The target is a WGR domain-containing protein from Candidatus Accumulibacter, possibly a single domain of it.

Target sequence: MRVRWETSTRYYEVRLMRDLLQDWVLVVSRGGKTSRLGALRTLFVSSEEEGMKMIEALEKVRTRRGYVRVPV

Starting nanobody: QVKLEESGGGLVQAGGSLRLSCAASGRTRSIVSMGWFRQTPGKERELVAAIYLNIPRTHYADSVKGRFTISRDNAKSTVYLQMNSLKPEDTAVYYCAAEVFSSSDNYWGPGTQVTVSS

Modelled complex:
């Protein structure tokens, strides 16, 4: 599952996935749209359901900060 | 977008050592994790070892714990597999794999043969 939010200059994208170890991870990719200095972060989650709840929380924060959800 | 090239395979006697290298090129900043898989004829590929590139987390298959060590050099976008105390059962084609944020499929190298003679 992938979700992406943007402003005019910045992006915030998350992917809920199983890693090479078959663990559930939420990977966050964020930065400026024209910058090569974007960051990846990996968050371990106990289940797909917990990952989905974290995505819902992220969407609320992103929306409050002026991001809009875009197609991935 | 990511290309993987393995090196370091070959023939070695049981008890010997080899060091495999996997160099990544292209959009390497999108790599989440890298790992080594191995395959013998007629069997499925199996995970040998894996490493995350942005956190200090590694994993090893039980069959190689204590003998193999995975490490990374982020400046060179390269991952290493140090294989010590090699056994004939370690004979396989070793594949480098990368898990990339932007793709649902993993990236794979062409593989390198490791042959351990008794």

The site spans several strands and nearby loops, mixing hydrophobic target residues (M17, L20, L21, V27, L40, F44) with polar ones (R15, D19, D23, T42). Numbering is sequential along each chain and follows no antibody scheme. All structures are predictions, and effects on binding are computed from their interfaces rather than measured.

## Mutant 1

With S102Y and S103A in CDR3, predicted affinity rises over the starting design. Y102 only grazes target R2, as the serine does, and A103 keeps the backbone hydrogen bond to target R15. These contacts do not explain the gain or separate the edits. Both carry forward into the parent, the best design so far.

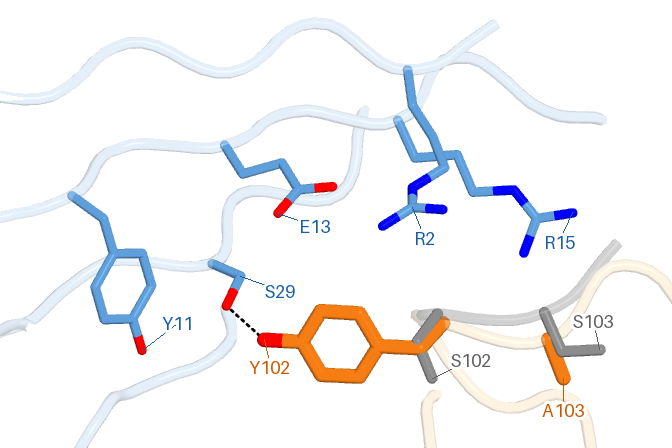
S102Y and S103A near target R2, E13 and R15, with old side chains gray, new ones orange and target residues blue. Here and below, any dashes link polar atoms that lie close in one sampled model; some don't hold up in repeat predictions, and the text doesn't count them.

## Mutant 2

V32I in CDR1 is expected to enhance affinity. Valine rests against target V27, while isoleucine also reaches M17, so the extra carbon probably fills hydrophobic space. Elsewhere, binder Y52 gains a hydrogen bond to target D23, and binder E99 sits close to the like-charged target D19. I32 is kept.

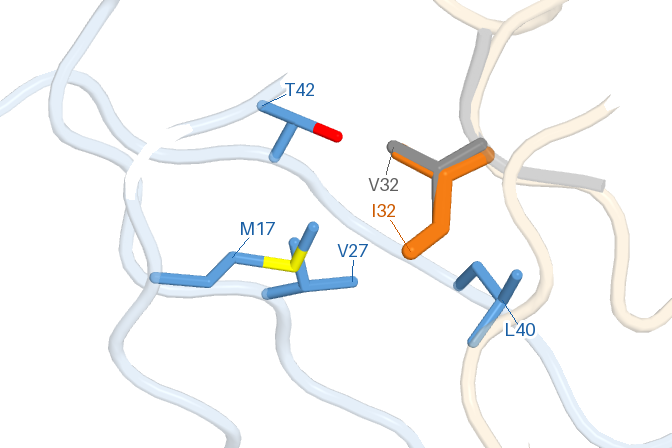
V32I beside target M17 and V27.

## Mutant 3

Y52P in CDR2 weakens the modelled interaction. Tyrosine hydrogen-bonds to target D19 and D23 and lies against D19, L21 and F44; proline retains only the L21 contact. Losing both hydroxyl and aromatic ring is the likely cost, and the parent stands.

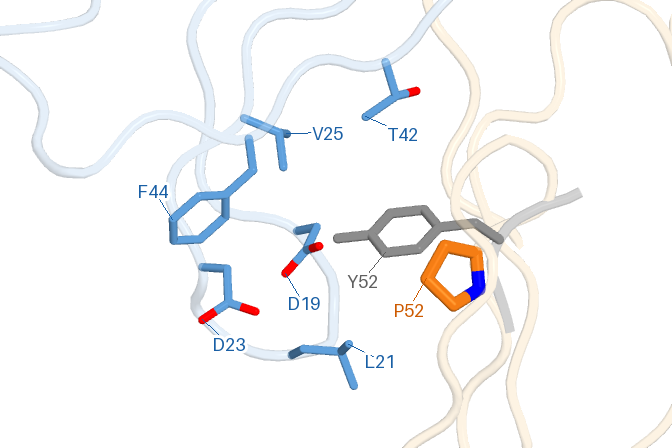
Y52P among target D19, L21, D23 and F44.

## Mutant 4

Predicted affinity falls with Y52F and I55W in CDR2. F52 still meets target D19 and F44 but loses L21 and the hydrogen bonds to D19 and D23. W55 keeps target F44 and loses T42. The missing hydroxyl may matter, though its effect cannot be separated from that of the bulky tryptophan. Neither edit is kept.

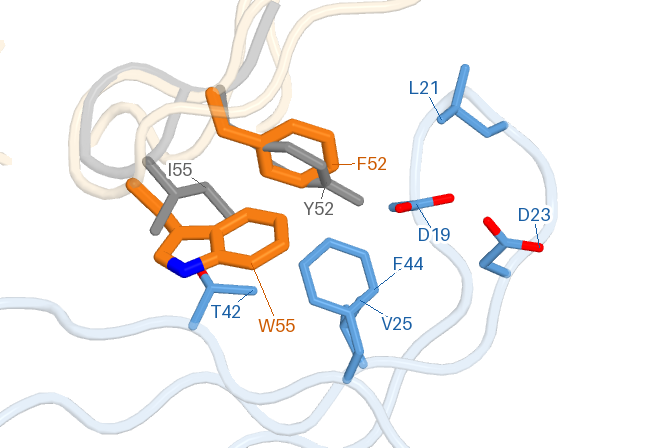
Y52F and I55W near target D19, D23, T42 and F44.

## Mutant 5

The modelled interaction gets stronger with N106L in CDR3. Asparagine only brushes target L20, whereas leucine settles against it. A nonpolar side chain plausibly suits this loop leucine better than an amide does. L106 joins the parent.

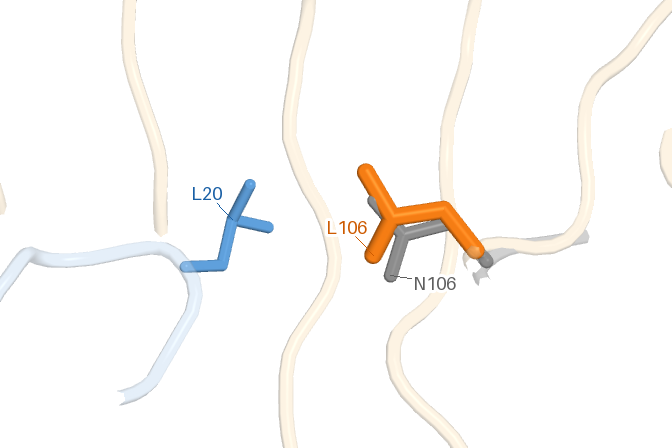
N106L beside target L20.

## Mutant 6

N54S in CDR2 is expected to reduce affinity. Asparagine skims target L40, and serine makes equally faint contact with L40 and T42. Binder Y52 gains target T42, but binder A50 and E99 lose target L20 and M17, respectively. Those indirect losses may account for the result, and the edit is dropped.

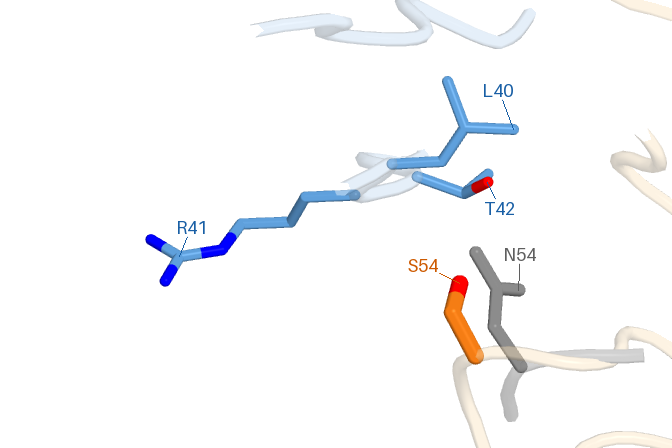
N54S near target L40, R41 and T42.

## Mutant 7

Combining R29S in CDR1 with N54D decreases predicted affinity. Binder position 29 has only marginal contacts before and after. D54 lies against target R41 and T42 and hydrogen-bonds to the backbone and side chain of T42. However, binder A50 loses target L20 and L21, and binder Y52 trades target L21 for T42. Looser contact with that leucine pair may outweigh the new bonds. The parent is unchanged.

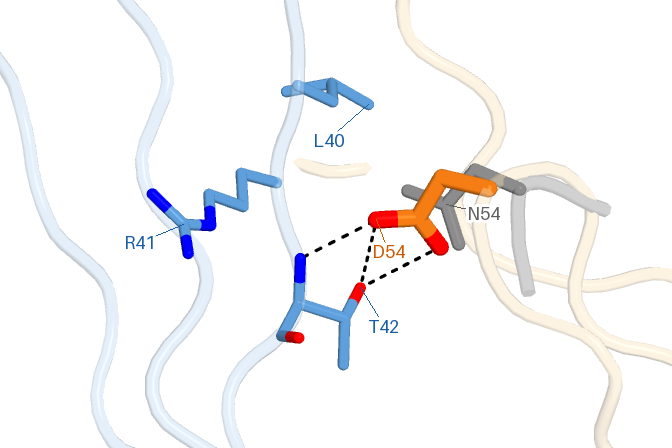
N54D alongside target L40, R41 and T42.

## Mutant 8

With R29E, Y52K and R57Y, the modelled interaction gets much weaker. K52 forms a salt bridge with target D19 but gives up the tyrosine's D23 hydrogen bond and L21 contact. Also in CDR2, Y57 touches target L21 in place of arginine's D23 salt bridge and F44 contact. E29 stays peripheral. Leaving target D23 without these partners is a plausible cause, though no edit is isolated. All are discarded.

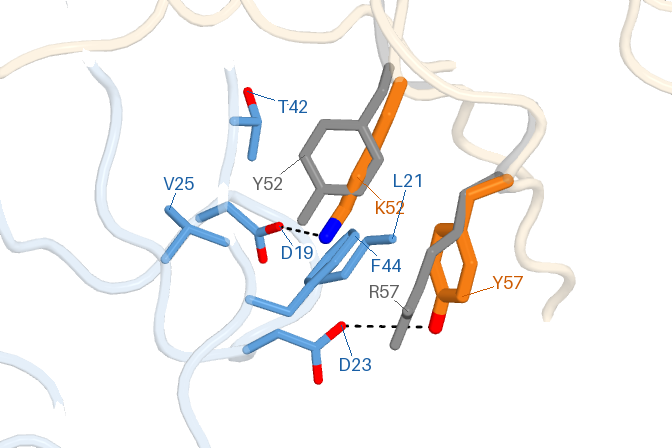
Y52K and R57Y around target D19, L21, D23 and F44.

## Mutant 9

N54D alone lowers predicted affinity. Aspartate again hydrogen-bonds to target T42, and again binder A50 loses target L20 and L21 while binder Y52 loses L21. These losses therefore do not require R29S. In this parent, bonding to T42 seems to come at the expense of the target's leucine loop, and N54 stays.

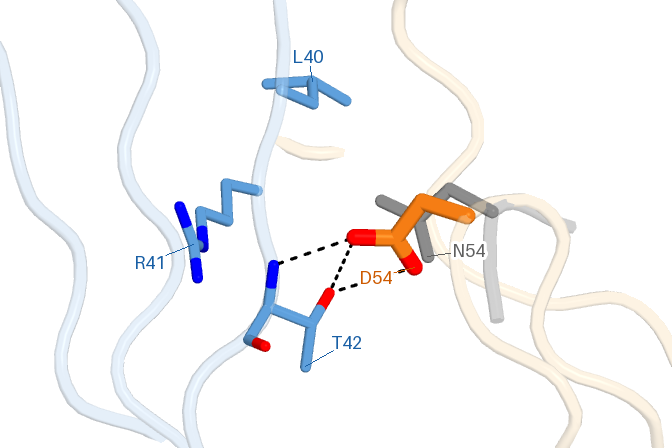
N54D facing target L40, R41 and T42.

## Mutant 10

Predicted affinity increases when S33I in CDR1 accompanies N54D. Serine hardly reaches target L20 and L21, whereas isoleucine sits against D19 and L20. D54 contacts target R41 and bonds to T42. Target L20 also gains binder framework residue L47 while losing binder F37 and A50. Since N54D alone is unfavorable in the same parent, S33I makes the difference, perhaps by holding the leucine loop while D54 engages the strand. Both edits carry forward.

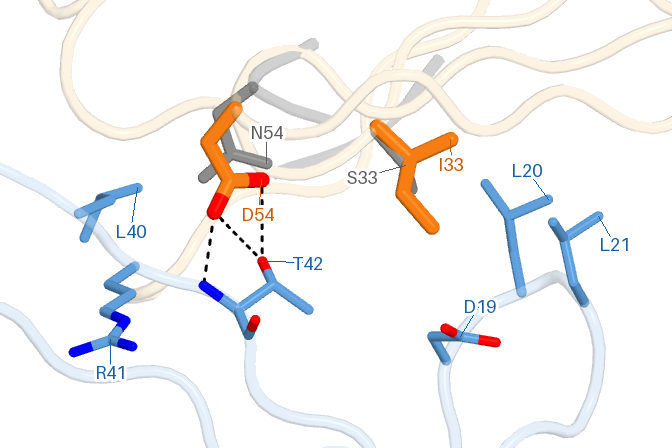
S33I and N54D with target D19, L20, R41 and T42.

## Mutant 11

The reversions I32V and D54N, together with S104D in CDR3, are expected to reduce affinity. V32 loses target M17, and N54 gives up target R41 and the T42 hydrogen bonds. D104 turns serine's faint contact with target R15 into a salt bridge, apparently too little to compensate. The parent stands.

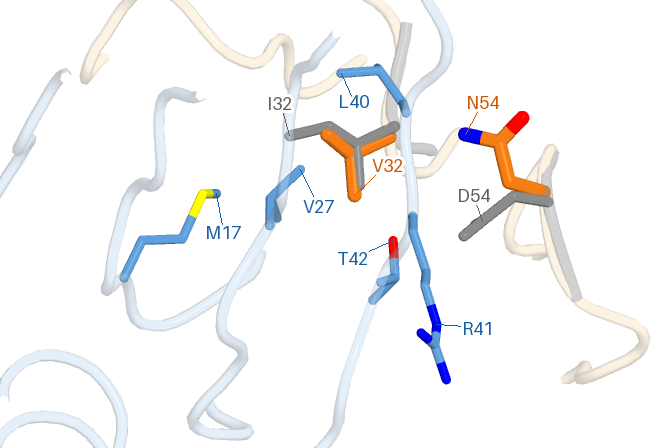
I32V and D54N near target M17, V27, R41 and T42.

## Mutant 12

R29S with S104D leaves predicted affinity about the same. Binder position 29 loses its hydrogen bond to the backbone of target R36, while D104 forms the salt bridge with target R15. The effects may cancel, or both may be small. Neither edit is adopted.

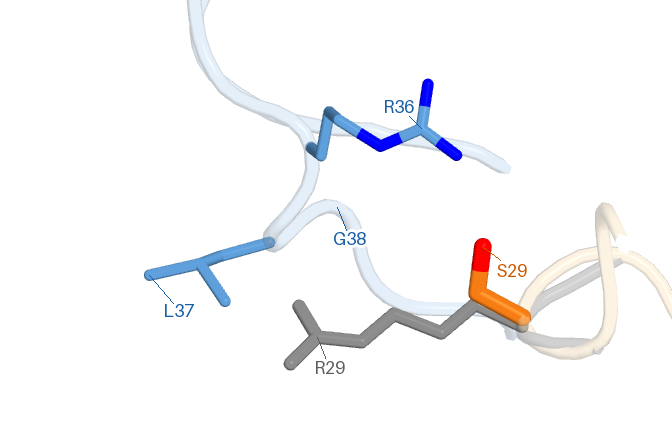
R29S beside target R36, L37 and G38.

## Mutant 13

Predicted affinity falls sharply with D54L. Leucine leans on target L40 but loses R41 and T42, and its side chain cannot hydrogen-bond. Binder R29 also loses its bond to the target R36 backbone. In this parent, a hydrophobic contact appears to be a poor substitute for the polar bonds, and D54 stays.

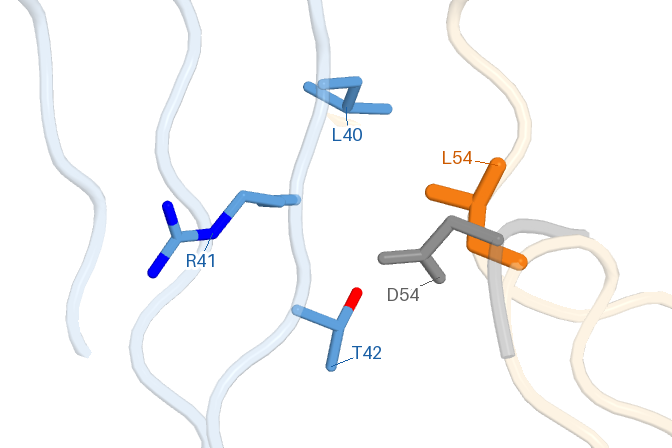
D54L next to target L40, R41 and T42.

## Mutant 14

F101V in CDR3 makes the modelled interaction far weaker. Phenylalanine spreads across target E13, V14, R15, V27, S29 and L40. Valine keeps R15, V27, L40 and the backbone hydrogen bond to R15, but loses the rest, and binder V100 loses its own backbone bond to target R15. The ring probably both covers the strands and positions CDR3. F101 is retained.

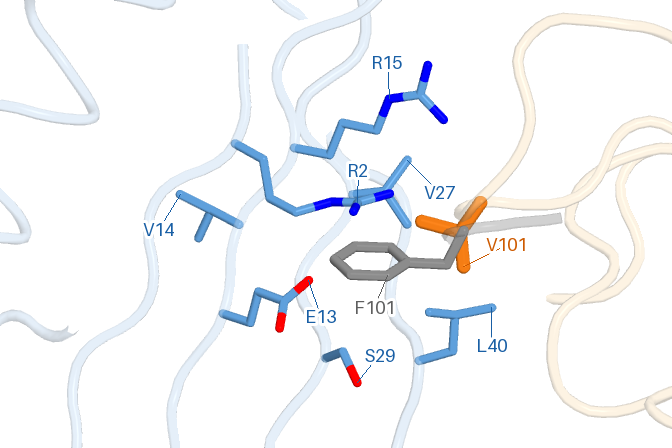
F101V over target E13, V14, R15, V27, S29 and L40.

## Mutant 15

Together, R57N, Y102D and L106F are expected to reduce affinity greatly. N57 keeps target F44 but loses the salt bridge to D23. Binder position 102 remains at the fringe of target R2 and R15, and F106 meets target L20 as leucine does, although binder L47 loses that contact. The broken salt bridge is the clearest suspect, but the other edits may contribute. None is kept.

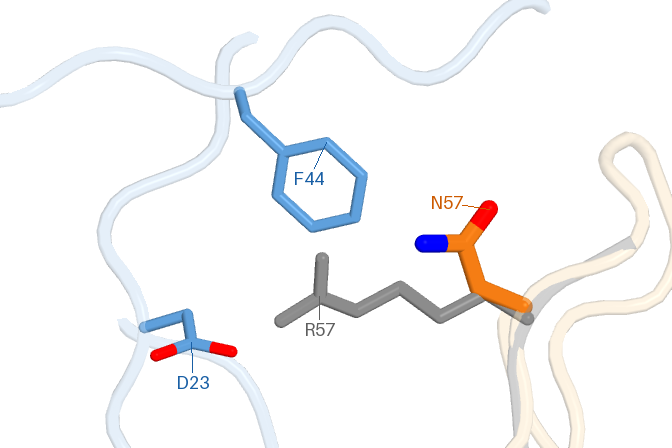
R57N near target D23 and F44.

## Mutant 16

Predicted affinity decreases steeply with R29S, I33A and D54S. Binder position 29 loses its bond to target R36, A33 retreats from target D19 and L20, and S54 loses target R41 and the T42 bonds. Binder A50 regains target L20 and binder Y52 bonds to target D23 again, but this seems insufficient to offset shortening all these side chains. The parent is unchanged.

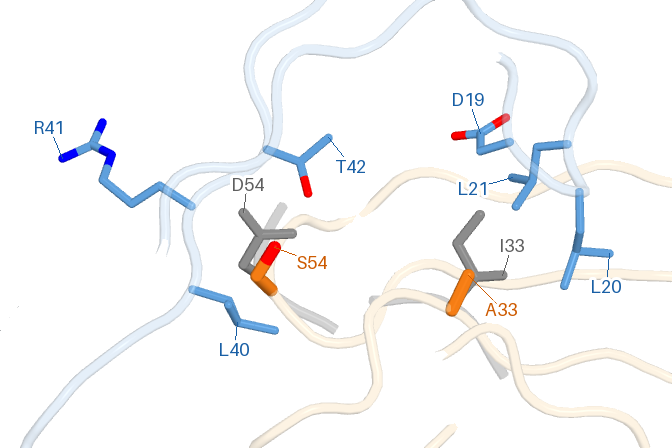
I33A and D54S with target D19, L20, R41 and T42.

## Mutant 17

S30Y in CDR1, I55V and S104D strengthen the modelled interaction. Y30 only skims target S29 and L40, V55 preserves the contact with target F44, and D104 forms the salt bridge with target R15. Binder R29 now hydrogen-bonds to target Y11. The new polar contacts may explain the gain, but S104D is never tested alone, so credit belongs to the set. All are kept.

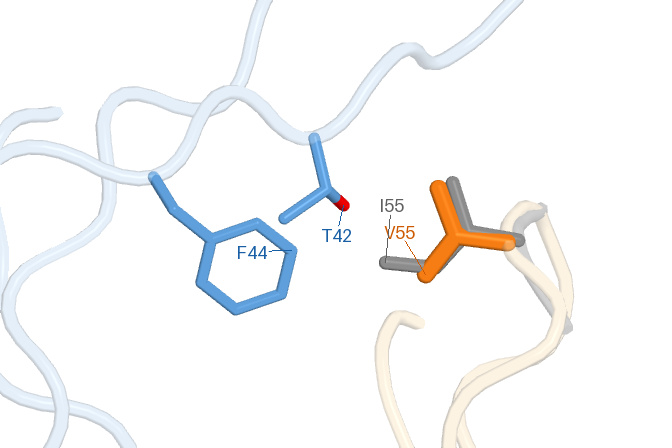
I55V beside target T42 and F44.

## Final design

Mutant 17 is the best overall, with a confidently modelled interface and predicted affinity far above the start. It carries S30Y, V32I, S33I, N54D, I55V, S102Y, S103A, S104D and N106L.

Final sequence: QVKLEESGGGLVQAGGSLRLSCAASGRTRYIIIMGWFRQTPGKERELVAAIYLDVPRTHYADSVKGRFTISRDNAKSTVYLQMNSLKPEDTAVYYCAAEVFYADDLYWGPGTQVTVSS

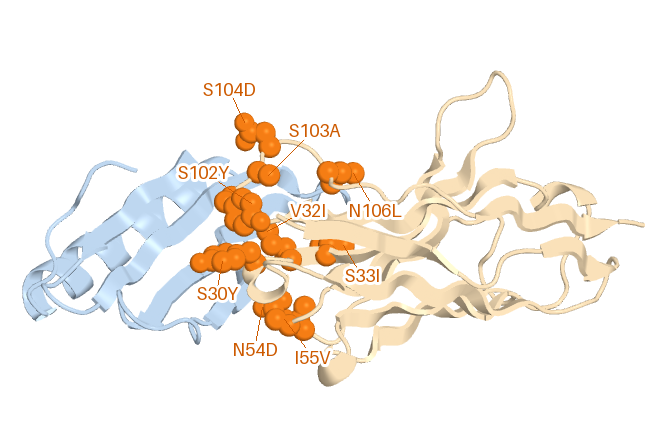
The final complex, with the target pale blue, the binder pale orange and side chains that differ from the start as orange spheres.

## What this target wants

The predictions favor a large aromatic side chain at binder position 101, covering the strands while CDR3 backbone groups bond to target R15. They also favor aliphatic side chains long enough to reach the hydrophobic patches: binder I32 for target M17 and V27, and binder I33 and L106 for target L20.

In CDR2, the preferred residues combine polar bonds with contact on target F44: Y52 bonds to target D19, and R57 pairs with target D23. Binder D54 suits target T42, but appears in improved designs only alongside I33. An acid at binder position 104 complements target R15, though its own contribution is uncertain, as are those of binder Y30, V55, Y102 and A103.

The models argue against shrinking binder F101 or placing leucine at 54, and every mutant that replaces binder Y52 or R57 has lower predicted affinity. They also suggest avoiding new hydrogen bonds that cost contact with target L20 and L21, unless another side chain takes up the hold on that loop.